Biochemist: A leucine in one of the target's loops sits where the helices of this 89-residue minibinder converge. The target is a DUF6036 domain-containing protein from a Gemmatimonadales bacterium.

The target sequence is: MLPLESLIRDLNERGGRYVVVGGLAVVLHGHLRATGDIDLVVDLAPEQVDRTLAALEGAGFQPYLPVAPTHFADPAKRAVWVREQGMVVFSLRPRSGVPMVDLFLEHPMPFDQLWARSVVVNLRGVAVRIASIDDLIALKRQAGRPEDLTDAEALTEIKRLRAEQP

The starting binder is: MSKEEIKALFDRFADILSSSKENGGVTPENIREIYDMRKELFPDVSDSEASWQAYQYFLLNIVLYQEGELSEEQLDDFLDFVLDVLDAQ

Co-folded model of the target and the binder:
């Protein structure tokens, strides 16, 4: 996981605001499953996007689409991708090919709230910010695919088990 | 807990993950089993932040192992890390 570790360290050093969602966040909340791609909700303020793109470049990521990374920084381009092409995420890959990083083109919930409720996991000295379990459940239900609903149910059960052990 | 016992527990988690892939997901019974097996790893530690963080890292390493992303050296280093956390209780 060297490219992901490098990305997270660089985001943290640059003061980039991000929240990990998707499979990695599900595992870190206690549900054992394959993670796949790394899904990030990032702050879309112009200066924040610049920090995120710089961290991605520094970690060796390049867009999966044949476009310059700076197209993600343009709100008008993001709007076209969402409205006209039905895109949900802007994907980047490292030179090694895996894992891909997916940046949400639009916030699936208000970012300041998602960020404020998020939690930091210390993975042997790497501080990784993940969505709260409640927000992750909500995001999975909003996505609504079979795998997402399975994740939401598993996280709900983990919440119940943790509450039974005060 | 010995390093060998930690590895045996690691292998039990990995087997659950492998079985779940074949069965289309982890069942509610597996979720409870995994949650209870956490206590086997940290039997003498209250539900502290440090023990929880070690468990989160443990789960991540199981996933990386099953995805073929842990070398033998990385697995060995990880098991030493878990042993160090347990010894620091």
């Amino acid at each position: 996981m060297l490219p992901l570790e490098s990305l997270i360290r660089d985001l943290n050093e640059r003061g980039g605001r991000y929240v990990v969602v998707g499979g990695l966040a599900v595992v870190l909340h206690g549900h054992l499953r394959a993670t796949g791609d790394i899904d990030l909700v990032v702050d879309l303020a112009p200066e924040q996007v610049d920090r995120t793109l710089a961290a991605l470049e520094g970690a060796g990521f390049q867009p999966y689409l044949p476009v310059a990374p700076t197209h993600f920084a343009d709100p008008a381009k993001r709007a076209v991708w969402v409205r006209e092409q039905g895109m949900v995420v802007f994907s980047l890959r490292p030179r090694s090919g895996v894992p891909m990083v997916d940046l949400f083109l639009e916030h699936p919930m208000p970012f300041d709230q998602l960020w404020a409720r998020s939690v930091v996991v210390n993975l042997r000295g790497v501080a990784v910010r993940i969505a709260s379990i409640d927000d992750l459940i909500a995001l999975k239900r909003q996505a609504g695919r079979p795998e997402d609903l399975t994740d939401a149910e598993a996280l709900t059960e983990i919440k119940r088990l943790r509450a039974e052990q005060p | 807990m010995s390093k060998e016992e930690i590895k045996a527990l690691f292998d039990r988690f990995a087997d659950i993950l492998s079985s779940s892939k074949e069965n289309g997901g982890v069942t509610p019974e597996n979720i409870r089993e995994i949650y209870d097996m956490r206590k086997e790893l940290f039997p003498d530690v209250s539900d502290s932040e440090a023990s929880w963080q070690a468990y989160q890292y443990f789960l991540l390493n199981i996933v990386l192992y099953q995805e073929g992303e842990l070398s033998e050296e990385q697995l060995d280093d990880f098991l030493d890390f878990v042993l160090d956390v347990l010894d620091a209780q």

How does the binder sit on it?

Structural biologist: All structures here are modelled, and every effect on binding is a computed judgment of the interface, with nothing measured. That leucine, target Leu32, is surrounded by binder Phe13, Leu17, Ile34 and Ile62. The binder's second helix lies along the target helix bearing Glu157 and Leu161, while its third runs past target Leu28 and Arg124. Each candidate mutates the binder and is compared with the parent sequence, the best design so far.

Biochemist: What happens with Leu17Phe and Glu67Ile?

Structural biologist: They give a large predicted loss. Phe17 keeps the leucine's contacts with target Leu32 and Arg33 and adds Ala34. Ile67, however, cannot replace the glutamate's hydrogen bond to the backbone of target Thr35, and binder Asp77 loses its salt bridge to target Arg124. Those polar losses may outweigh the added packing.

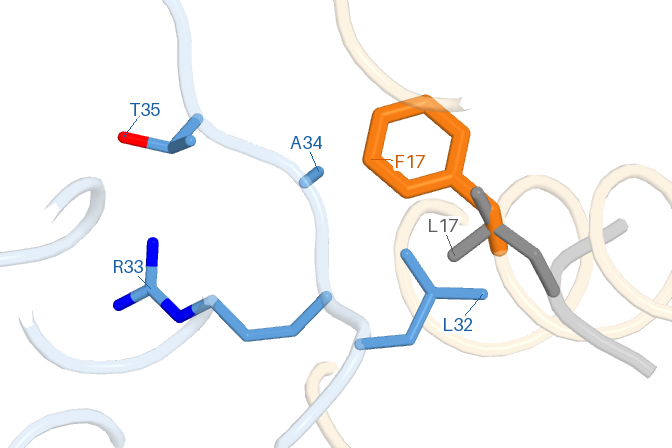
Leu17Phe beside target Leu32, Arg33, Ala34 and Thr35, with the old side chain gray, the new one orange and target residues blue. The close-ups each come from a single predicted structure, whose polar contacts are dashed; the description keeps to bonds found in a majority of the models.

Biochemist: And Arg32Lys with Ile62Leu?

Structural biologist: That pair is expected to hurt. Binder Arg32 forms a salt bridge with target Glu157 and rests on Leu161, whereas the shorter lysine keeps the charge but loses the bridge. Leu62 still meets target Leu32, though binder Phe13 no longer does. Even conservative swaps can apparently disturb the fit.

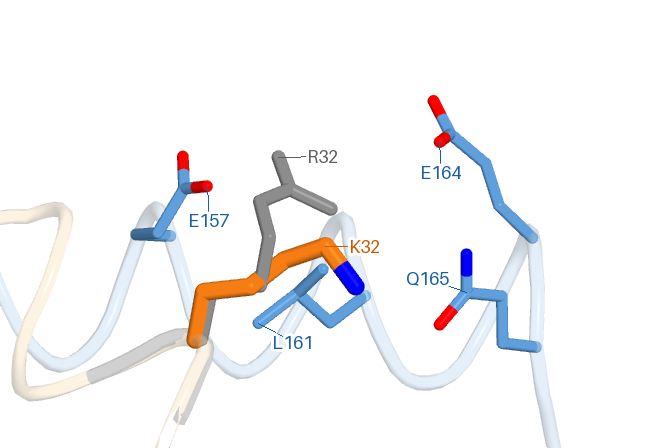
Arg32Lys with target Glu157, Leu161, Glu164 and Gln165.

Biochemist: How does Gln53Ser with Val63Asp fare?

Structural biologist: It is strongly disfavored by the calculation. Ser53 trades packing against target Asn122 for a hydrogen bond to its backbone. Asp63 leaves the valine's partner, target Val27, and hydrogen-bonds to Thr35, whose backbone loses its bond to binder Glu67. Putting a charge in a nonpolar spot may cost more than the new bonds repay.

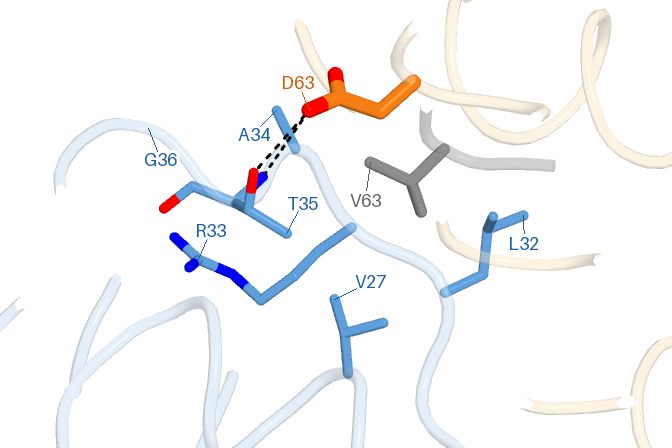
Val63Asp near target Val27 and the loop from Leu32 to Gly36.

Biochemist: What about Arg32Leu and Tyr57Ile?

Structural biologist: This candidate underperforms badly in silico. No reliable binding arrangement emerges, so I can only say what is removed: the arginine that pairs with target Glu157, and the ring that lies against target Leu123 and Arg124. Either could matter.

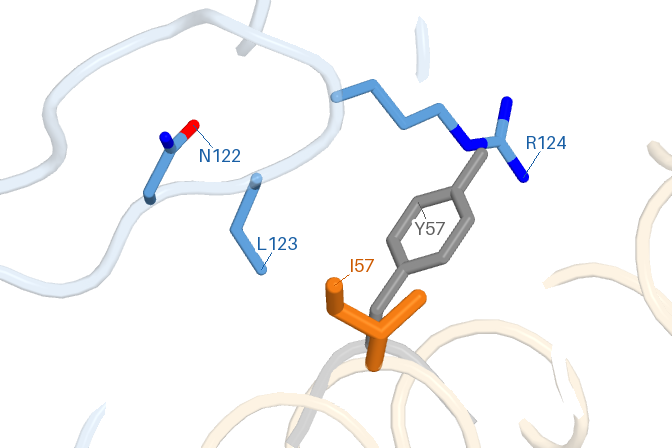
Tyr57Ile with target Asn122, Leu123 and Arg124.

Biochemist: Suppose we take Phe13Arg and Gln53Lys.

Structural biologist: The predicted loss is large, and again the binder's placement is uncertain. In the parent sequence, Phe13 covers target Leu32 and Gln53 touches target Asn122. Arginine would be a poor partner for that leucine, and both mutations add positive charge facing an arginine-rich site, but these are only possible causes.

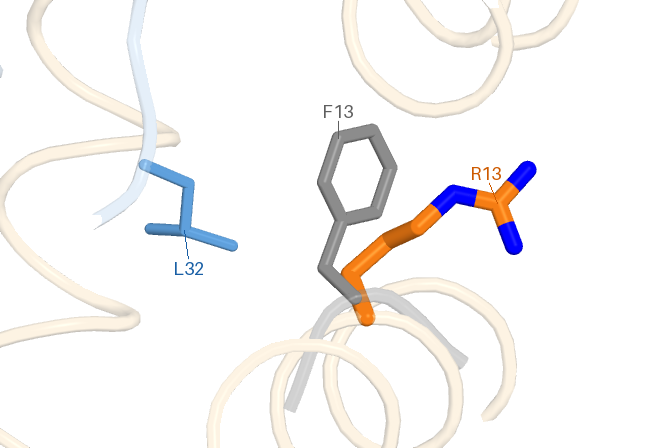
Phe13Arg and target Leu32.

Biochemist: What do Tyr57Glu and Glu67Asn do?

Structural biologist: They are expected to help. Glu57 retains the tyrosine's packing on target Leu123 and Arg124, hydrogen-bonds to the Arg124 backbone and forms a salt bridge with its side chain, while binder Asp77 gives up its own. Asn67 preserves the bond to the target Thr35 backbone without a charge. Both plausibly suit their partners, and both enter the parent sequence.

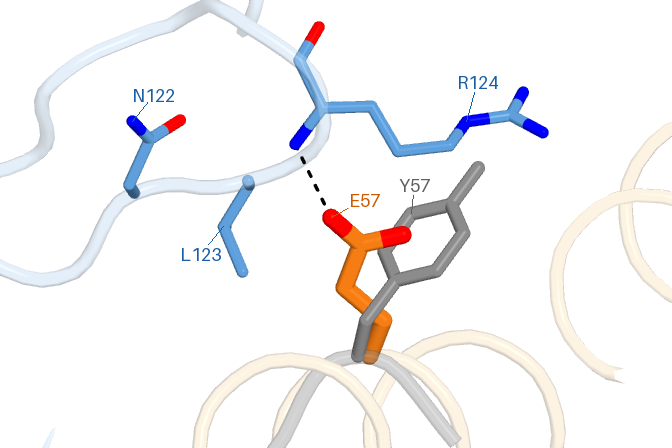
Tyr57Glu beside target Asn122, Leu123 and Arg124.

Biochemist: On that background, what of Leu59Phe and Leu60Ile?

Structural biologist: They are computed to be very unfavorable. Phe59 adds target His31 to the leucine's contacts with Gly30 and Leu32, and position 60 shifts from target Met1 to Leu24 and Leu123. The contacts don't explain the loss, though a rigid ring may fit poorly so close to the loop's backbone.

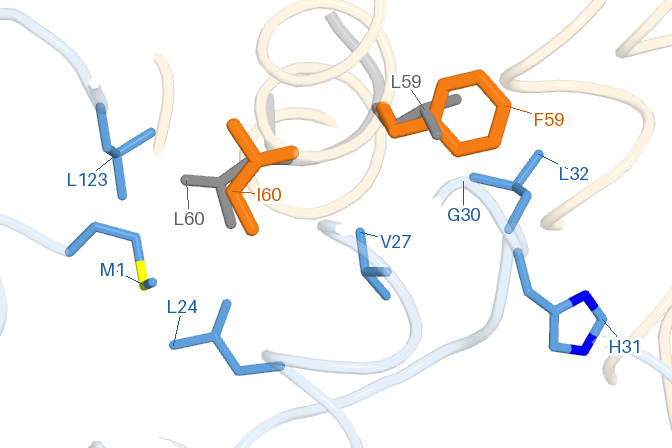
Leu59Phe and Leu60Ile with target Met1, Leu24, Gly30, His31, Leu32 and Leu123.

Biochemist: And Leu59Tyr with Phe81Gln?

Structural biologist: That is expected to hurt severely, and the model cannot place the binder with confidence. Another ring replaces the leucine next to target Gly30 and Leu32, while the phenylalanine that rests against target Arg124 disappears. Crowding at one position and lost packing at the other are both plausible.

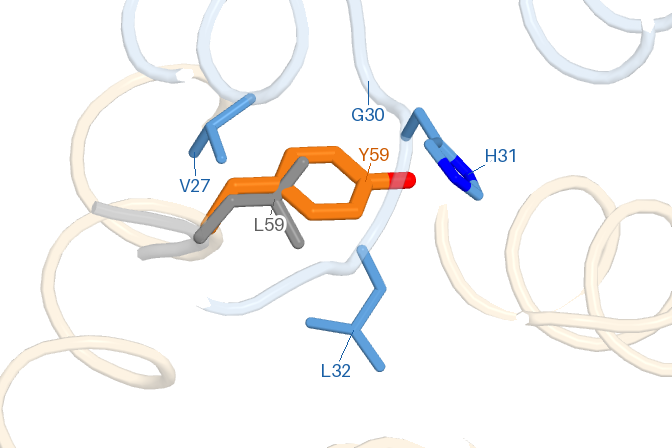
Leu59Tyr near target Val27, Gly30, His31 and Leu32.

Biochemist: How about Ser46Glu and Gln56Met?

Structural biologist: The calculation disfavors them. Position 46 goes from grazing target Pro166 to lying against Gln165. Met56 touches target Leu28 and His29, but loses the glutamine's contact with Val121 and its hydrogen bond to the Leu28 backbone. Methionine has no amide to offer that backbone, which seems the likelier cost.

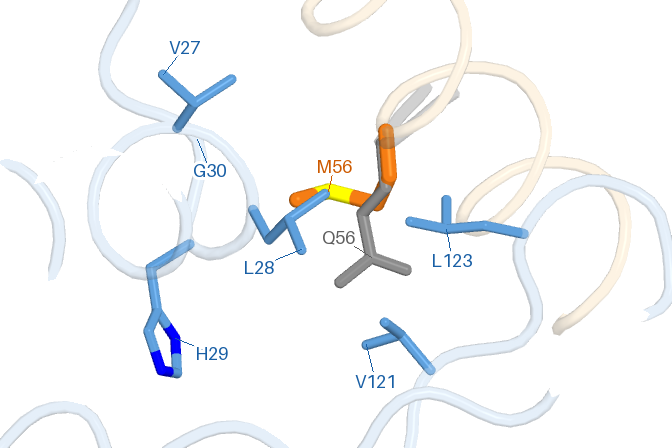
Gln56Met with target Leu28, His29, Val121 and their neighbors.

Biochemist: What comes of Tyr35Trp and Trp52Leu?

Structural biologist: The predicted effect is about neutral, so the parent sequence stays. Trp35 lies on target Leu161 and Arg162 just as the tyrosine does. Leu52 loses the tryptophan's contacts with target His29 and Arg162. Either both mutations are tolerated or their effects cancel.

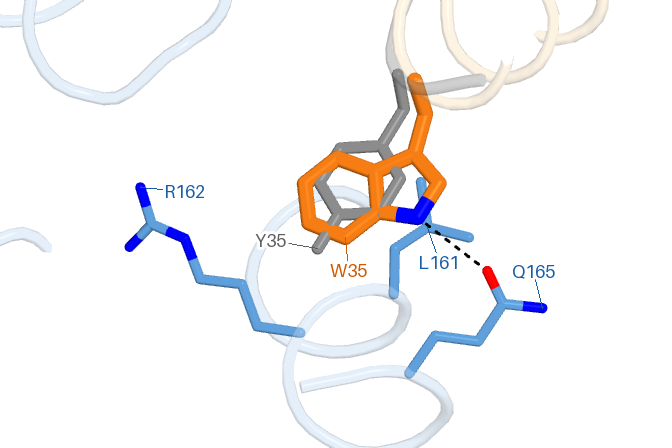
Tyr35Trp against target Leu161, Arg162 and Gln165.

Biochemist: And if the pair is Tyr35Gln and Leu59Ser?

Structural biologist: It underperforms in silico. Gln35 no longer covers target Leu161 and Arg162, and Ser59 only brushes target Val27 and Leu32, where leucine sits firmly on Gly30 and Leu32. Both mutations remove nonpolar surface, and the new contacts that appear elsewhere seem not to compensate.

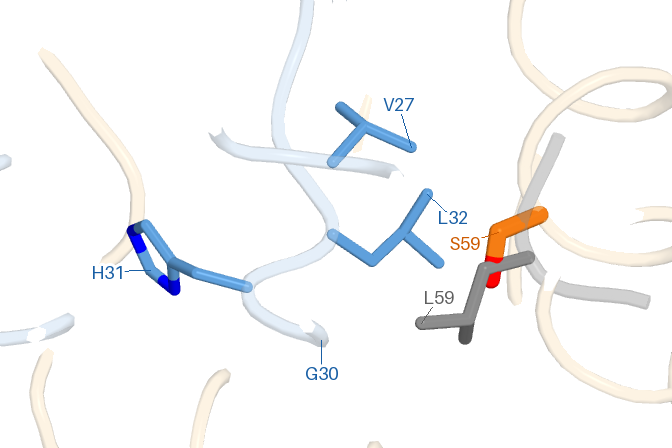
Leu59Ser with target Val27, Gly30, His31 and Leu32.

Biochemist: What about Tyr35Pro with Phe78Tyr?

Structural biologist: That is a predicted loss. Pro35 has no lasting contact with the target, and proline may also distort the second helix, where binder Ile31 lets go of target Ala154. Position 78 only skims target Arg124 with either ring. A new salt bridge from binder Glu49 to target Arg162 does not rescue the candidate.

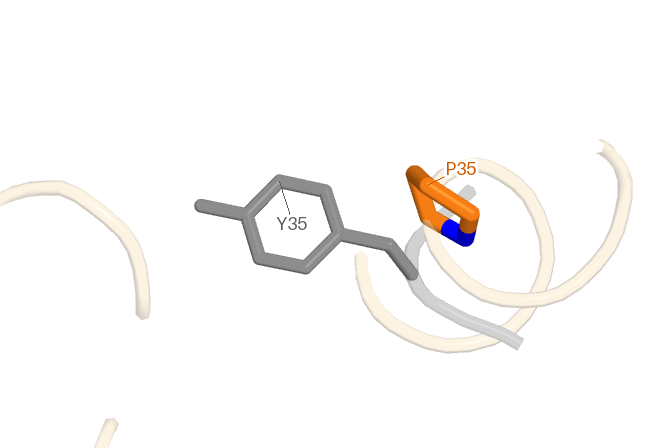
Tyr35Pro, with the old binder laid onto the new pose and no target residue close enough to draw.

Biochemist: How do Leu17Val and Leu60Arg compare?

Structural biologist: They are computed to be unfavorable. The shorter Val17 keeps target Leu32 and Ala34 but misses Arg33. Arg60 exchanges packing on target Met1 for a salt bridge with Glu5, and binder Leu64 also leaves Met1. The nonpolar contacts may be worth more than the ion pair.

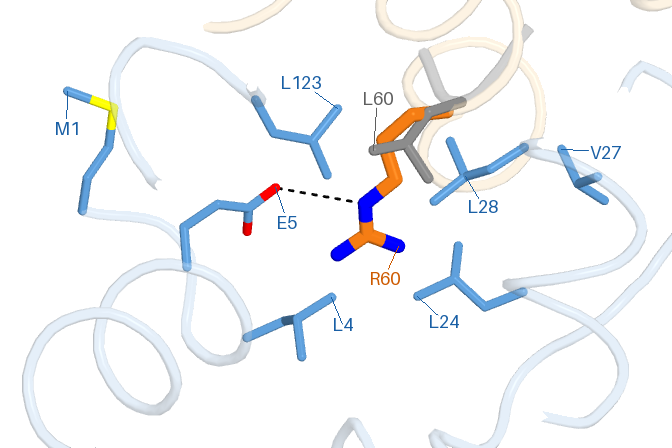
Leu60Arg near target Met1, Leu4, Glu5, Leu24 and Leu28.

Biochemist: What does Leu17Phe do alongside Arg32Ser?

Structural biologist: The pair underperforms by a wide margin in silico. Phe17 touches the same target residues as the leucine. Ser32 loses the arginine's packing on target Leu161 and scarcely reaches Glu157, although it does remove a positive charge near target Arg160. Both candidates with Phe17 fare poorly, so its bulk is suspect, but so is the loss of binder Arg32.

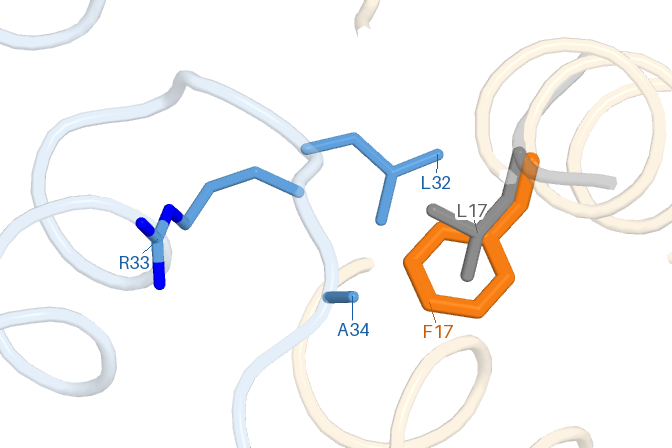
Leu17Phe with target Leu32, Arg33 and Ala34.

Biochemist: And Ile34Val with Gln53Glu?

Structural biologist: These are favored by the calculation and join the parent sequence. By now Ile34 has no stable target contact, nor does Val34, and Glu53 meets target Asn122 as glutamine does. The contacts leave the gain unexplained, though extra negative charge might complement nearby target Arg124.

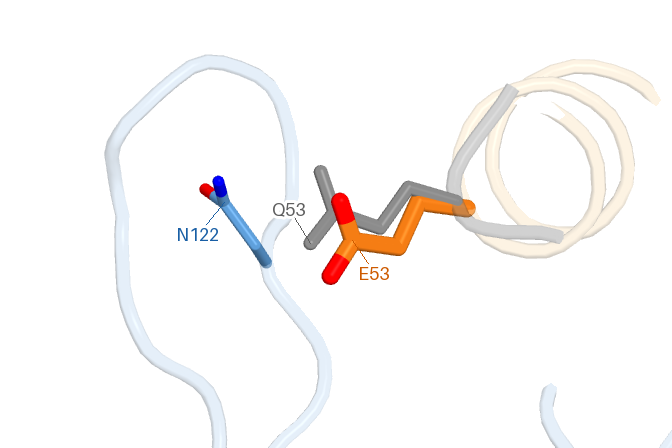
Gln53Glu beside target Asn122.

Biochemist: What about Arg38Gln and Pro43Lys?

Structural biologist: They give a predicted gain, and both are carried forward. Gln38 actually gives up the arginine's hydrogen bond to target Gln165, and position 43, in a binder loop, makes no persistent contact either way. Binder Ile16 and Val34 now settle against target Leu32, so the benefit may come indirectly from better seating on that leucine.

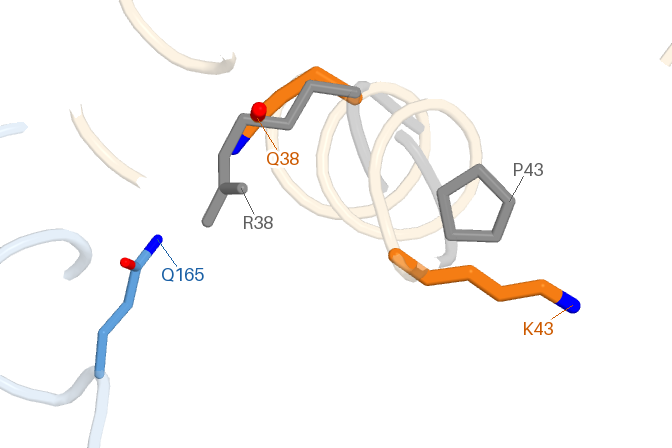
Arg38Gln and Pro43Lys with target Gln165.

Biochemist: How do Leu17Glu and Leu64Val fare?

Structural biologist: They are heavily disfavored by the calculation. Glu17 stays against target Arg33 and Ala34 but leaves Leu32, as does binder Ile16. Val64 touches target Leu2 in place of Met1, and binder Glu57 swaps its backbone bond at target Arg124 for a salt bridge. A charge probably disrupts the nonpolar cluster around target Leu32.

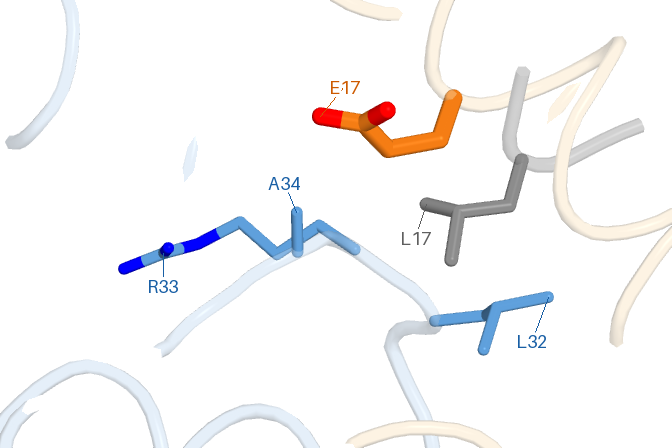
Leu17Glu with target Leu32, Arg33 and Ala34.

Biochemist: And Phe13Tyr with Ile16Lys?

Structural biologist: That combination is expected to hurt. Tyr13 still rests on target Leu32, but Lys16 loses the isoleucine's contact there, and binder Val34 also pulls away. Adding polarity seems to loosen the same cluster, though the hydroxyl and the charge cannot be judged separately.

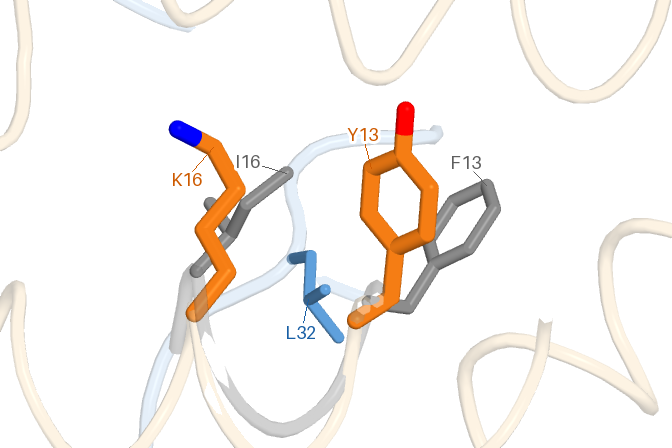
Phe13Tyr and Ile16Lys around target Leu32.

Biochemist: Which design comes out best overall?

Structural biologist: The one carrying Ile34Val, Arg38Gln, Pro43Lys, Gln53Glu, Tyr57Glu and Glu67Asn. It far outperforms the starting binder in silico, and its interface is predicted with confidence.

Its sequence is: MSKEEIKALFDRFADILSSSKENGGVTPENIREVYDMQKELFKDVSDSEASWEAYQEFLLNIVLYQNGELSEEQLDDFLDFVLDVLDAQ

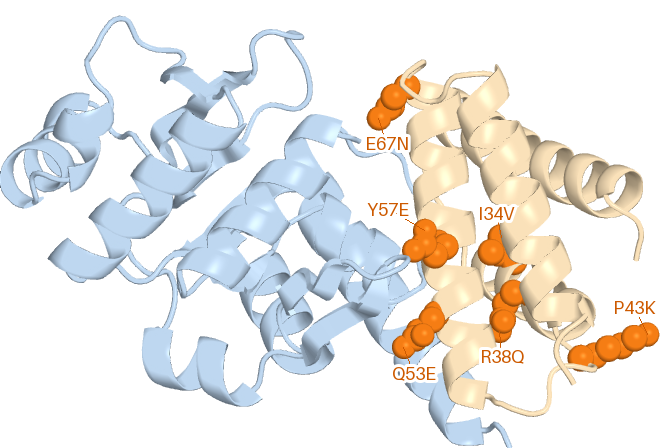
The final complex, with the target pale blue, the binder pale orange and the side chains that differ from the start as orange spheres.

Biochemist: So what does this target want from a binder?

Structural biologist: The predictions favor a nonpolar cup around target Leu32, built from binder Phe13, Ile16, Leu17, Val34, Leu59 and Ile62. Beside it, Val63 covers target Val27, and Leu60 and Leu64 cover target Met1.

They also favor side chains that hydrogen-bond to the target's backbone: Gln56 to Leu28, Asn67 to Thr35 and Glu57 to Arg124. In the final model, binder Asp77 supplies the salt bridge to that arginine and Phe81 lies against it. Along the target's helix, the preference is for an aromatic ring at binder position 35, over Leu161 and Arg162, and arginine at binder position 32, which ends up paired with target Glu164.

Since mutations come in pairs, each single preference is an inference. On that basis, the predictions argue against charges at binder positions 13, 16, 17, 60 and 63, against rings or serine in place of Leu59, against phenylalanine or valine in place of Leu17, and against giving up the backbone bonds from positions 56 and 67.